Fitting a helical minibinder to a bacterial regulator

A protein surface mixes oily side chains with charged and polar ones, and a binder has to satisfy both kinds at once. Covering the oily ones can pay well, but burying a charge without a partner is costly. Here a 79-residue minibinder faces that problem on a transcriptional regulatory protein from Enterobacteriaceae. All structures and binding effects are computed estimates that would need confirming by experiment.

The target, which may be one domain of the protein, is: MFNVLVVDDDAMVAGLNQLFISRVADFHCCGIASTIGEAEQMLSQLPQIDLVLLDVYMQHENGLSLLPVLRASGRHIDTIMITSAADASTVQTAMRYGVVDYLIKPFQFPRFEEALLTWRKRHMLRQAKSSYVQSEVDDLLRSSLPRQEGNRRLPKGLTPQTLRLVCRWIDTHQARDFSTNELAAALLISRVSCRKYLIWLEQTGILYTTNHYGMTGRPEYRYQLIGEHVALLRQYSQ

The starting binder is: MESTIKEAADMLQDLFYFYYSGKPSKEEMKRKYEEAMEKMKELEDSSGLSEKEKKLLEELYEFLKKMYEYAMKRYEKRQ

The predicted pose of the binder on its target:
């Protein structure tokens, strides 16, 4: 059981995070802090905290100020940023303090789940070993790199070349939703192949889905770019 | 897993984004909350729920109430 502390002054966001934690096996929300001071108190009072979910923007404080405190403590507590802050300076500062993931609001449960499960996998590997070989070190460093560098591994069956085409097409349609059929027709690739890319892009938080009932009355799943994540989309367009 | 729990979680996520991104009026938020409460009750009354699912639904119900109370306090402060 991995204990997660949520640090966010917005009760709705904190509650959503608590809900999402409860849906991931082996994870437990052990506390919610609305200030850095409360977070520090909970860190000192609770016997075991493995992971902190940390927001940047809190009413009278910058959440990033908790990171040097955690680092200076020498405790083995990892941090995932969950925030609306997407400017390069903020992301780079968090990366310099060694956060293990950075989730930009708004995001969907699959991306949240991926962050926790990726952390668990690496945490379990680190506990099982007293030393590493070069390939394992390389894997750890590659997996900890921020998504902003476009460094995310693709699932089996997806290629960077096709992903680039898909993302370029989506970039030209960012103000409009679209269907799998529209993408497939535009790129002259199979609907099955397009669906794989669209599902992955939804899971990474770049797209979201809506249900549309057309004049025929049949539901049609449509995808739309999450506008706050255009920069991430464009990393794959290169 | 547990299509009931997934449905409840999706509903709470939808309510969250309705408030956070949709910027609704107090009346719109109240209506959306009341719809969510009715749906939560229907899900809670579903047969075949495990004890784990029942406990999780209770937690989601309490969270829904806390979200609403938080939102209403914020509307009052805007005046």
């Amino acid at each position: 059981m991995f204990n997660v502390l949520v640090v966010d002054d917005d009760a709705m966001v904190a509650g959503l995070n608590q809900l999402f934690i409860s849906r991931v096996a082996d994870f437990h929300c052990c506390g919610i802090a609305s200030t850095i001071g409360e977070a520090e108190q909970m860190l000192s009072q609770l016997p075991q905290i493995d992971l902190v979910l940390l927001d940047v923007y809190m009413q009278h404080e910058n959440g990033l100020s908790l990171l040097p405190v955690l680092r200076a403590s020498g405790r083995h507590i990892d941090t995932i940023m969950i925030t609306s802050a997407a400017d390069a300076s903020t992301v780079q500062t968090a990366m310099r303090y060694g956060v293990v993931d950075y989730l930009i609001k708004p995001f969907q449960f699959p991306r949240f789940e991926e962050a926790l499960l990726t952390w668990r996998k690496r945490h379990m590997l680190r506990q099982a070993k007293s030393s590493y070989v070069q390939s394992e070190v390389d894997d750890l460093l590659r997996s900890s790199l921020p998504r902003q560098e476009g460094n995310r591994r693709l699932p089996k069956g997806l290629t960077p070349q096709t992903l680039r085409l898909v993302c370029r097409w989506i970039d030209t349609h960012q103000a409009r939703d679209f269907s799998t059929n529209e993408l497939a027709a535009a790129l002259l690739i199979s609907r099955v192949s397009c669906r794989k890319y669209l599902i992955w892009l939804e899971q990474t938080g770049i797209l979201y889905t809506t249900n549309h009932y057309g004049m025929t009355g049949r539901p049609e799943y449509r995808y739309q770019l999450i506008g706050e994540h255009v920069a991430l989309l464009r990393q794959y367009s290169q | 897993m547990e299509s009931t729990i997934k449905e409840a979680a999706d509903m709470l996520q939808d309510l969250f984004y309705f408030y956070y991104s949709g910027k609704p009026s107090k009346e719109e938020m109240k209506r959306k909350y009341e719809e969510a409460m009715e749906k939560m009750k229907e899900l809670e009354d579903s047969s075949g729920l495990s004890e784990k699912e029942k406990k999780l639904l209770e937690e989601l119900y309490e969270f829904l109430k806390k979200m609403y109370e938080y939102a209403m306090k914020r509307y009052e402060k805007r005046q």

Each design makes two swaps in the parent sequence, meaning the best binder so far. Swaps are always in the binder. The starting binder has no reliable modelled position on the target, so it has no contacts to describe.

Could L to R at position 60 and M to R at position 67, both in the third helix, cost the binder some grip? Yes, the predicted grip loosens. This design finds no reliable position either, so contacts cannot explain the loss.

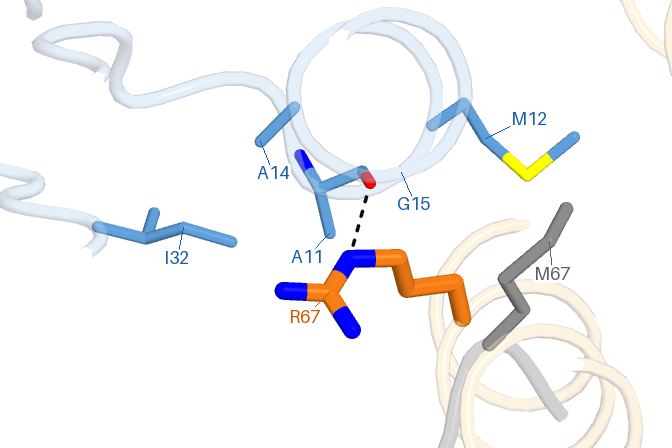
The M to R swap at 67 near target A11, M12 and G15, with the old side chain gray, the new one orange and target residues blue. Here and below, any dashes link polar atoms that lie close in one sampled model; the description keeps to bonds found in a majority of the models.

Is K to R at position 6, in the first helix, with Y to T at position 70, in the third, better, worse or a tie? The prediction is a tie. Arginine keeps the positive charge, threonine drops a ring, and the binder remains unsettled.

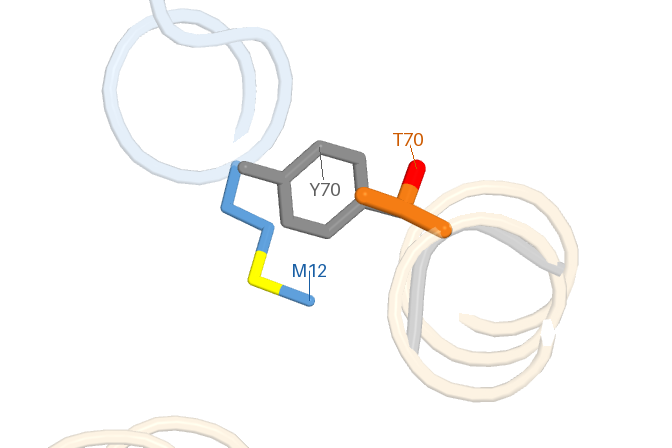
The Y to T swap at 70, with target M12.

Do F to L at position 16, in the first helix, and L to V at position 60 make a stronger or weaker binder? Weaker, by prediction. Both shrink oily side chains, but there is still no trustworthy interface to supply a reason.

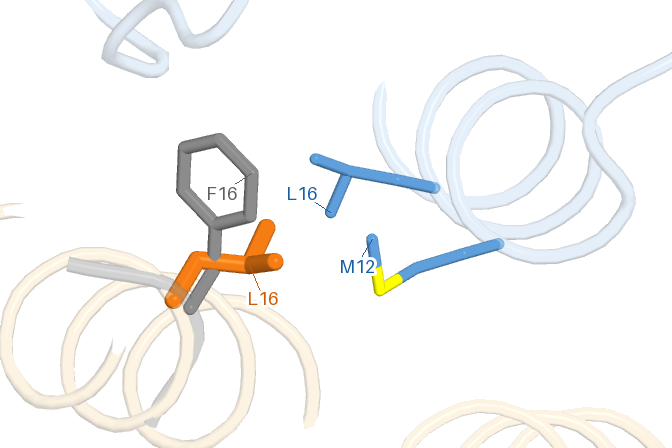
The F to L swap at 16, with target M12 and L16.

Does binding drop with L to V at position 12, in the first helix, and A to V at position 71, in the third? No, predicted binding holds steady, and the placement stays uncertain.

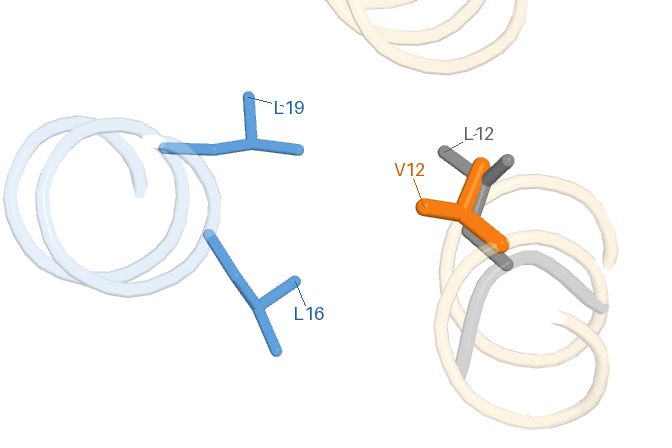
The L to V swap at 12, with target L16 and L19.

What do K to Y at position 6 and A to M at position 9 do to the interaction? They are predicted to tighten it greatly, and this becomes the parent sequence. The binder now has a definite seat. Its Y6 rests on target F109 and P110 and hydrogen bonds to E113, while its M9 lies against target F20 and F109. About a helical turn apart, the two probably cover this oily patch together, so they share the credit.

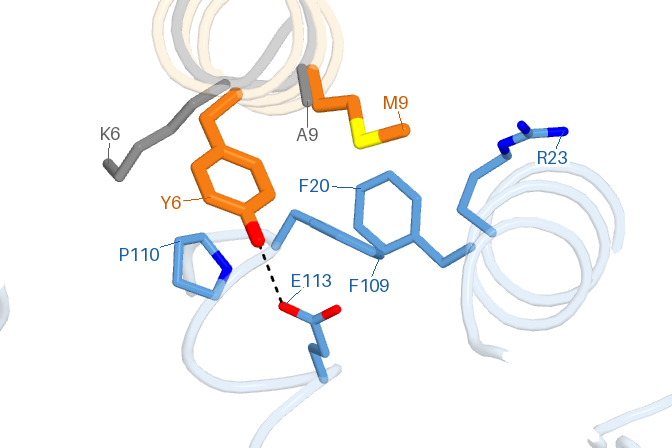
The K to Y swap at 6 and A to M at 9, with target F20, R23, F109, P110 and E113.

Binder M9 touches those phenylalanines, and binder L56, in the third helix, leans on target R23. Could M to E at position 9 and L to H at position 56 cost some grip? Yes, the modelled grip loosens. The binder shifts, H56 stays against R23, and E9 forms a salt bridge with it but leaves the phenylalanines. The charge pair probably cannot repay the lost oily contact.

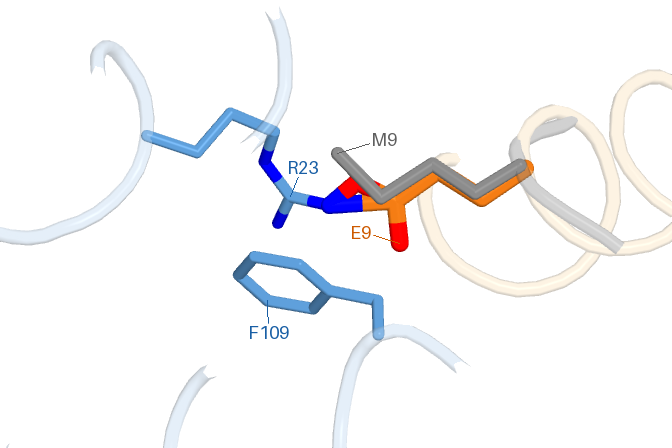
The M to E swap at 9, with target R23 and F109.

Binder I5 has no consistent contact, and L56 still leans on target R23. Is I to E at position 5 with L to Q at position 56 better, worse or a tie? It is predicted to be better and becomes the parent sequence. In a shifted pose, E5 forms a salt bridge with R23, and the backbone of Q56 hydrogen bonds to the same arginine. This time the acid arrives without sacrificing M9, which may be the difference.

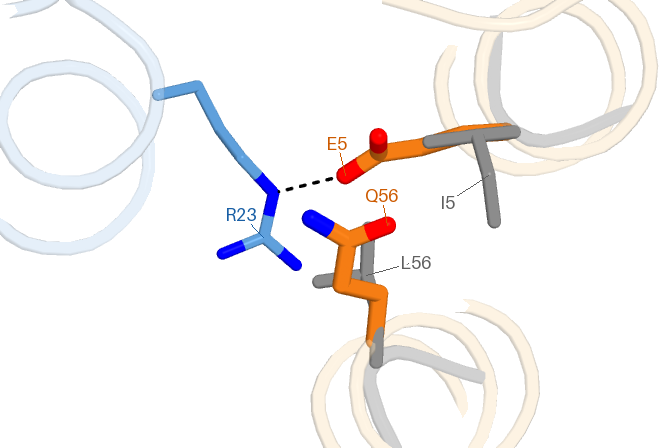
The I to E swap at 5 and L to Q at 56, with target R23.

Binder K39, in the second helix, touches target Y213, while binder Y70 lies on target D10 and M12 and hydrogen bonds to the aspartate. Do K to I at position 39 and Y to E at position 70 give a stronger or weaker binder? Neither, the prediction is about on par. I39 loses contact and E70 keeps only M12 as the binder moves, suggesting that the lost contacts matter little.

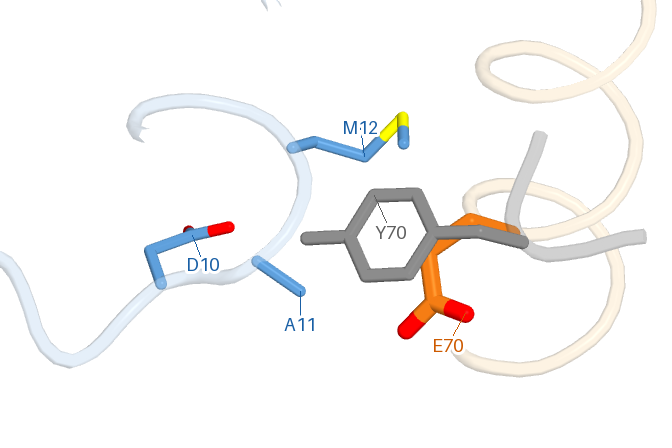
The Y to E swap at 70, with target D10, A11 and M12.

Binder K32, in the second helix, grazes target H212, and F63, in the third, spans target M12, G15, L16 and L19. Does binding drop with K to Q at position 32 and F to V at position 63? Yes, predicted binding drops sharply. The pose changes, Q32 brushes R218, and V63 reaches only L19. Valine is probably too small to cover this stretch of target helix, where the glycine leaves room for a ring.

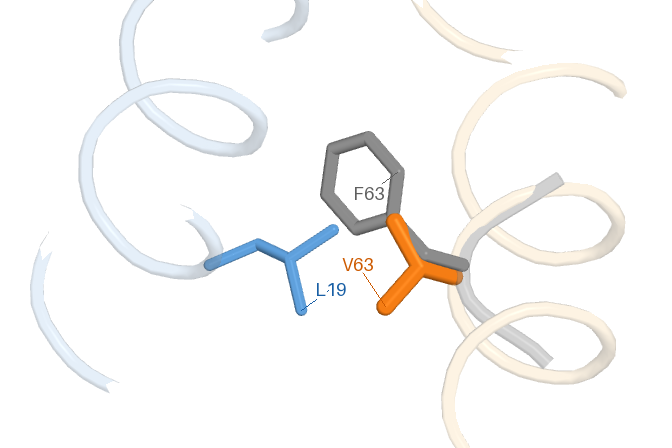
The F to V swap at 63, with target L19.

Binder F16 sits on target M12, V13 and L16, and Y70 still bonds to target D10. What do F to Y at position 16 and Y to F at position 70 do to the interaction? They loosen it, by prediction. The binder shifts, Y16 lies on target L16 and P106, and F70 lies on A11 and M12 without the hydrogen bond. Since the design with E70 tolerated losing that bond, a hydroxyl brought into the oily patch at 16 is the likelier problem.

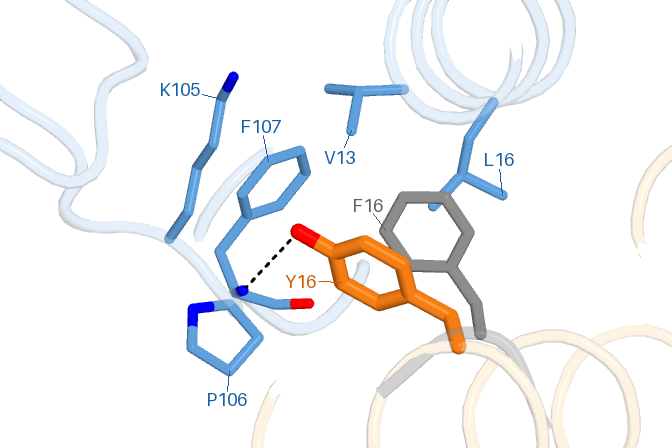
The F to Y swap at 16, with target V13, L16 and P106.

Binder E59 forms a salt bridge with target R23, a helical turn from F63 on its oily bed. Could E to K at position 59 and F to Y at position 63 cost some grip? Yes, the predicted grip loosens greatly. K59 makes no lasting contact, and Y63, in an altered pose, hydrogen bonds to the backbone of target M12 and L16 but leaves L19. The reversed charge, the buried hydroxyl or both could be responsible.

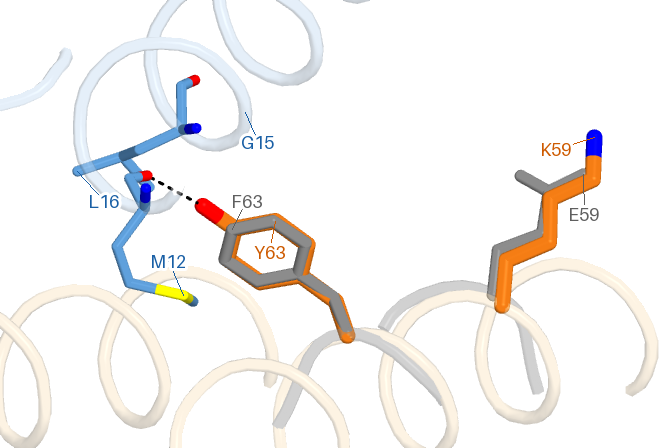
The E to K swap at 59 and F to Y at 63, with target M12, G15 and L16.

Binder F16 covers target M12, V13 and L16, while K66, in the third helix, just brushes M12. Is F to L at position 16 with K to M at position 66 better, worse or a tie? The computed result is a tie. Leucine reaches the same residues and M66 settles against M12, while a shift in pose trades contacts elsewhere. Position 16 apparently does not need a ring.

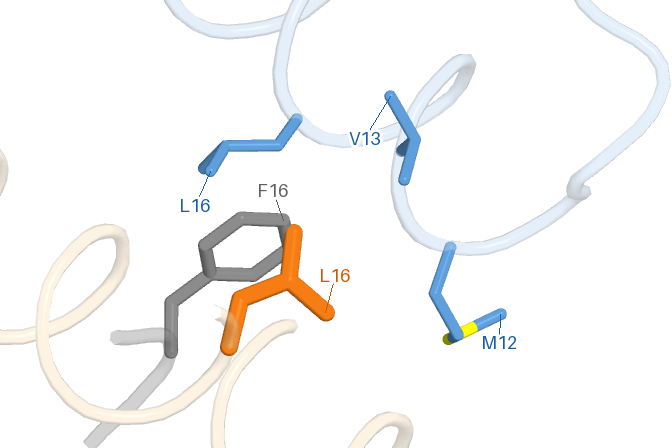
The F to L swap at 16, with target M12, V13 and L16.

Binder F18 has no regular contact, and K66 again only brushes target M12. Do F to I at position 18 and K to A at position 66 give a stronger or weaker binder? Weaker, in the prediction. The pose moves and neither new residue holds on to the target, so the contacts offer little explanation.

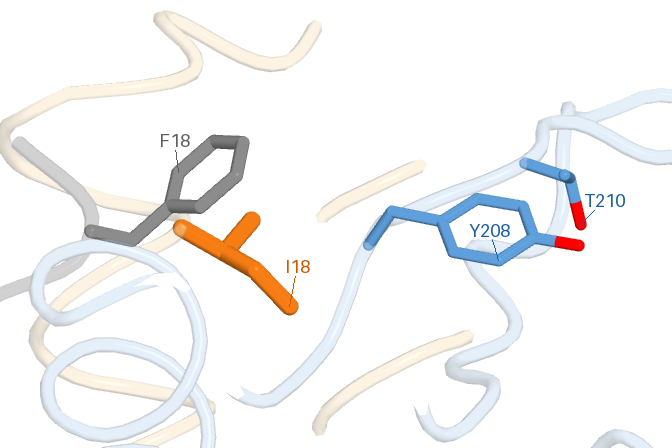
The F to I swap at 18, with target Y208 and T210.

Binder D10 hydrogen bonds to target N211, and F16 occupies its oily patch. Does binding drop with D to N at position 10 and F to L at position 16? No, predicted binding climbs, giving a new parent sequence. The binder shifts, and N10 hydrogen bonds to target Q108 and the backbone of F109, while leucine keeps the old contacts at 16. That leucine brought no gain in earlier pairings, which points toward the asparagine, whose amide can donate hydrogen bonds as aspartate cannot.

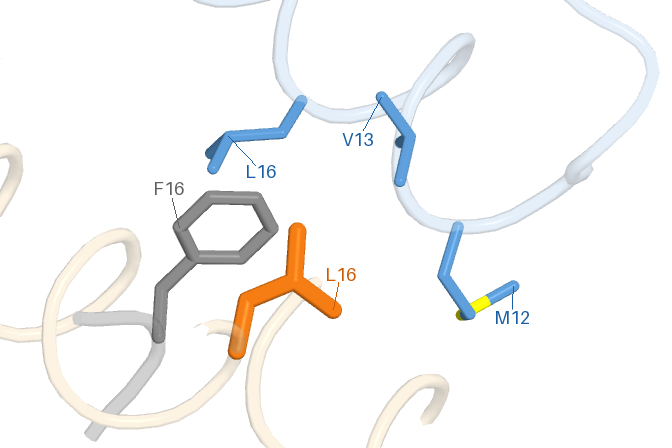
The F to L swap at 16, beside target M12, V13 and L16.

Binder Q56 touches target R23 and bonds to it through the backbone, and F63 still spans target M12, G15, L16 and L19. What do Q to F at position 56 and F to L at position 63 do to the interaction? They are predicted to loosen it severely. F56 lies on L19 and R23 without the hydrogen bond, and L63 reaches only G15 and L19. The binder slides, and its Y6 loses F109 and E113. Poorer coverage at 63 is a plausible cause, though the bulk at 56 may contribute.

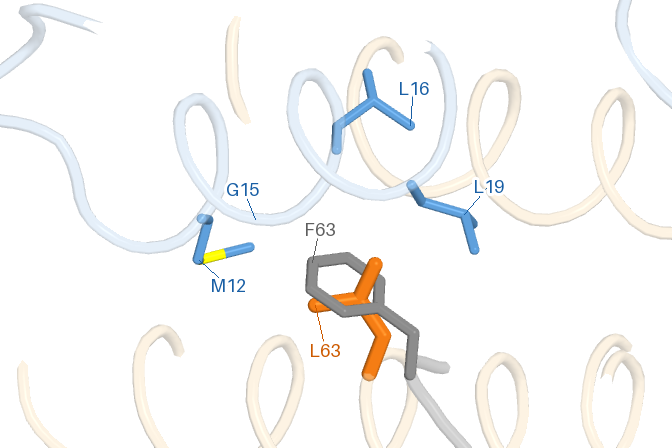
The F to L swap at 63, with target M12, G15, L16 and L19.

Binder M1, at the chain's tip, has no stable contact, while Q56 holds target R23. Could M to P at position 1 and Q to A at position 56 cost some grip? No, the predicted grip stays as before. P1 is also free, and A56 keeps the backbone hydrogen bond, so the glutamine side chain seems dispensable.

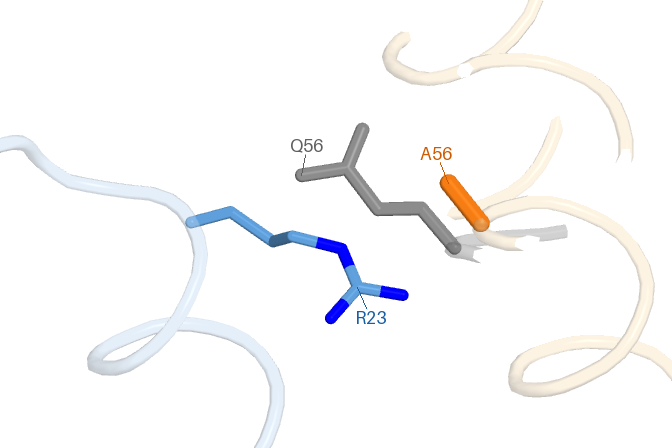
The Q to A swap at 56, with target R23.

Binder Y20 lies on target D10 and V13, hydrogen bonding to the aspartate, and binder L60 touches target L19. Is Y to E at position 20 with L to G at position 60 better, worse or a tie? Better, by prediction, and both swaps are kept. E20 sits near the like charge of target D10 and G60 only grazes R23, so neither explains the gain. Elsewhere binder M9 now reaches L19, perhaps using room the leucine vacated, while N10 loses its bond to Q108.

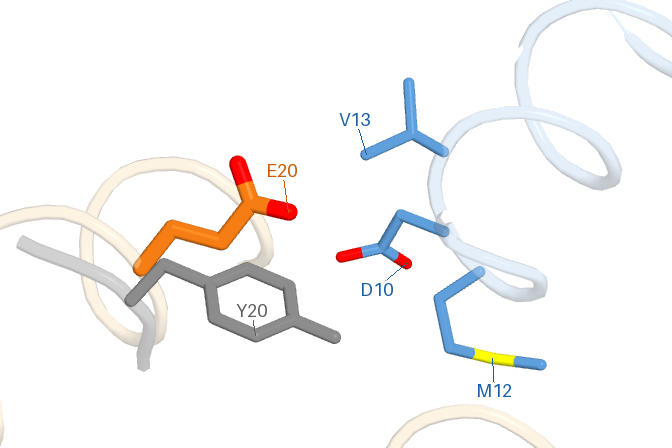
The Y to E swap at 20, with target D10, M12 and V13.

That design is the best overall, with a confidently modelled interface and far better predicted binding than the start. It carries E5, Y6, M9, N10, L16, E20, Q56 and G60.

Its sequence is: MESTEYEAMNMLQDLLYFYESGKPSKEEMKRKYEEAMEKMKELEDSSGLSEKEKKQLEEGYEFLKKMYEYAMKRYEKRQ

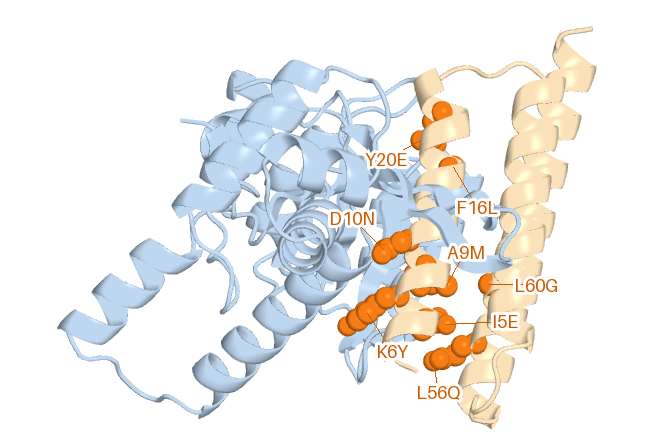
The final complex, target pale blue and binder pale orange, with side chains that differ from the start as orange spheres.

For this target, the predictions favor oily coverage with polar partners around it, supplied by the binder's first and third helices. They favor tyrosine at 6 for target F109 and E113, methionine at 9 for L19, F20 and F109, and phenylalanine at 63 across M12, G15, L16 and L19. Binder position 16 suits leucine or phenylalanine. Acids at 5 and 59 pair with target R23, helped by the backbone at 56, and asparagine at 10 meets the backbone of F109. Binder Q13, D14 and Y17 add contacts around target P106 to Q108, but were never varied.

Because swaps came in pairs, individual blame is uncertain. Still, the predictions argue against a charge at binder position 9, a hydroxyl at 16 and a positive charge at 59, and most strongly against replacing F63, since every design that does so fares far worse.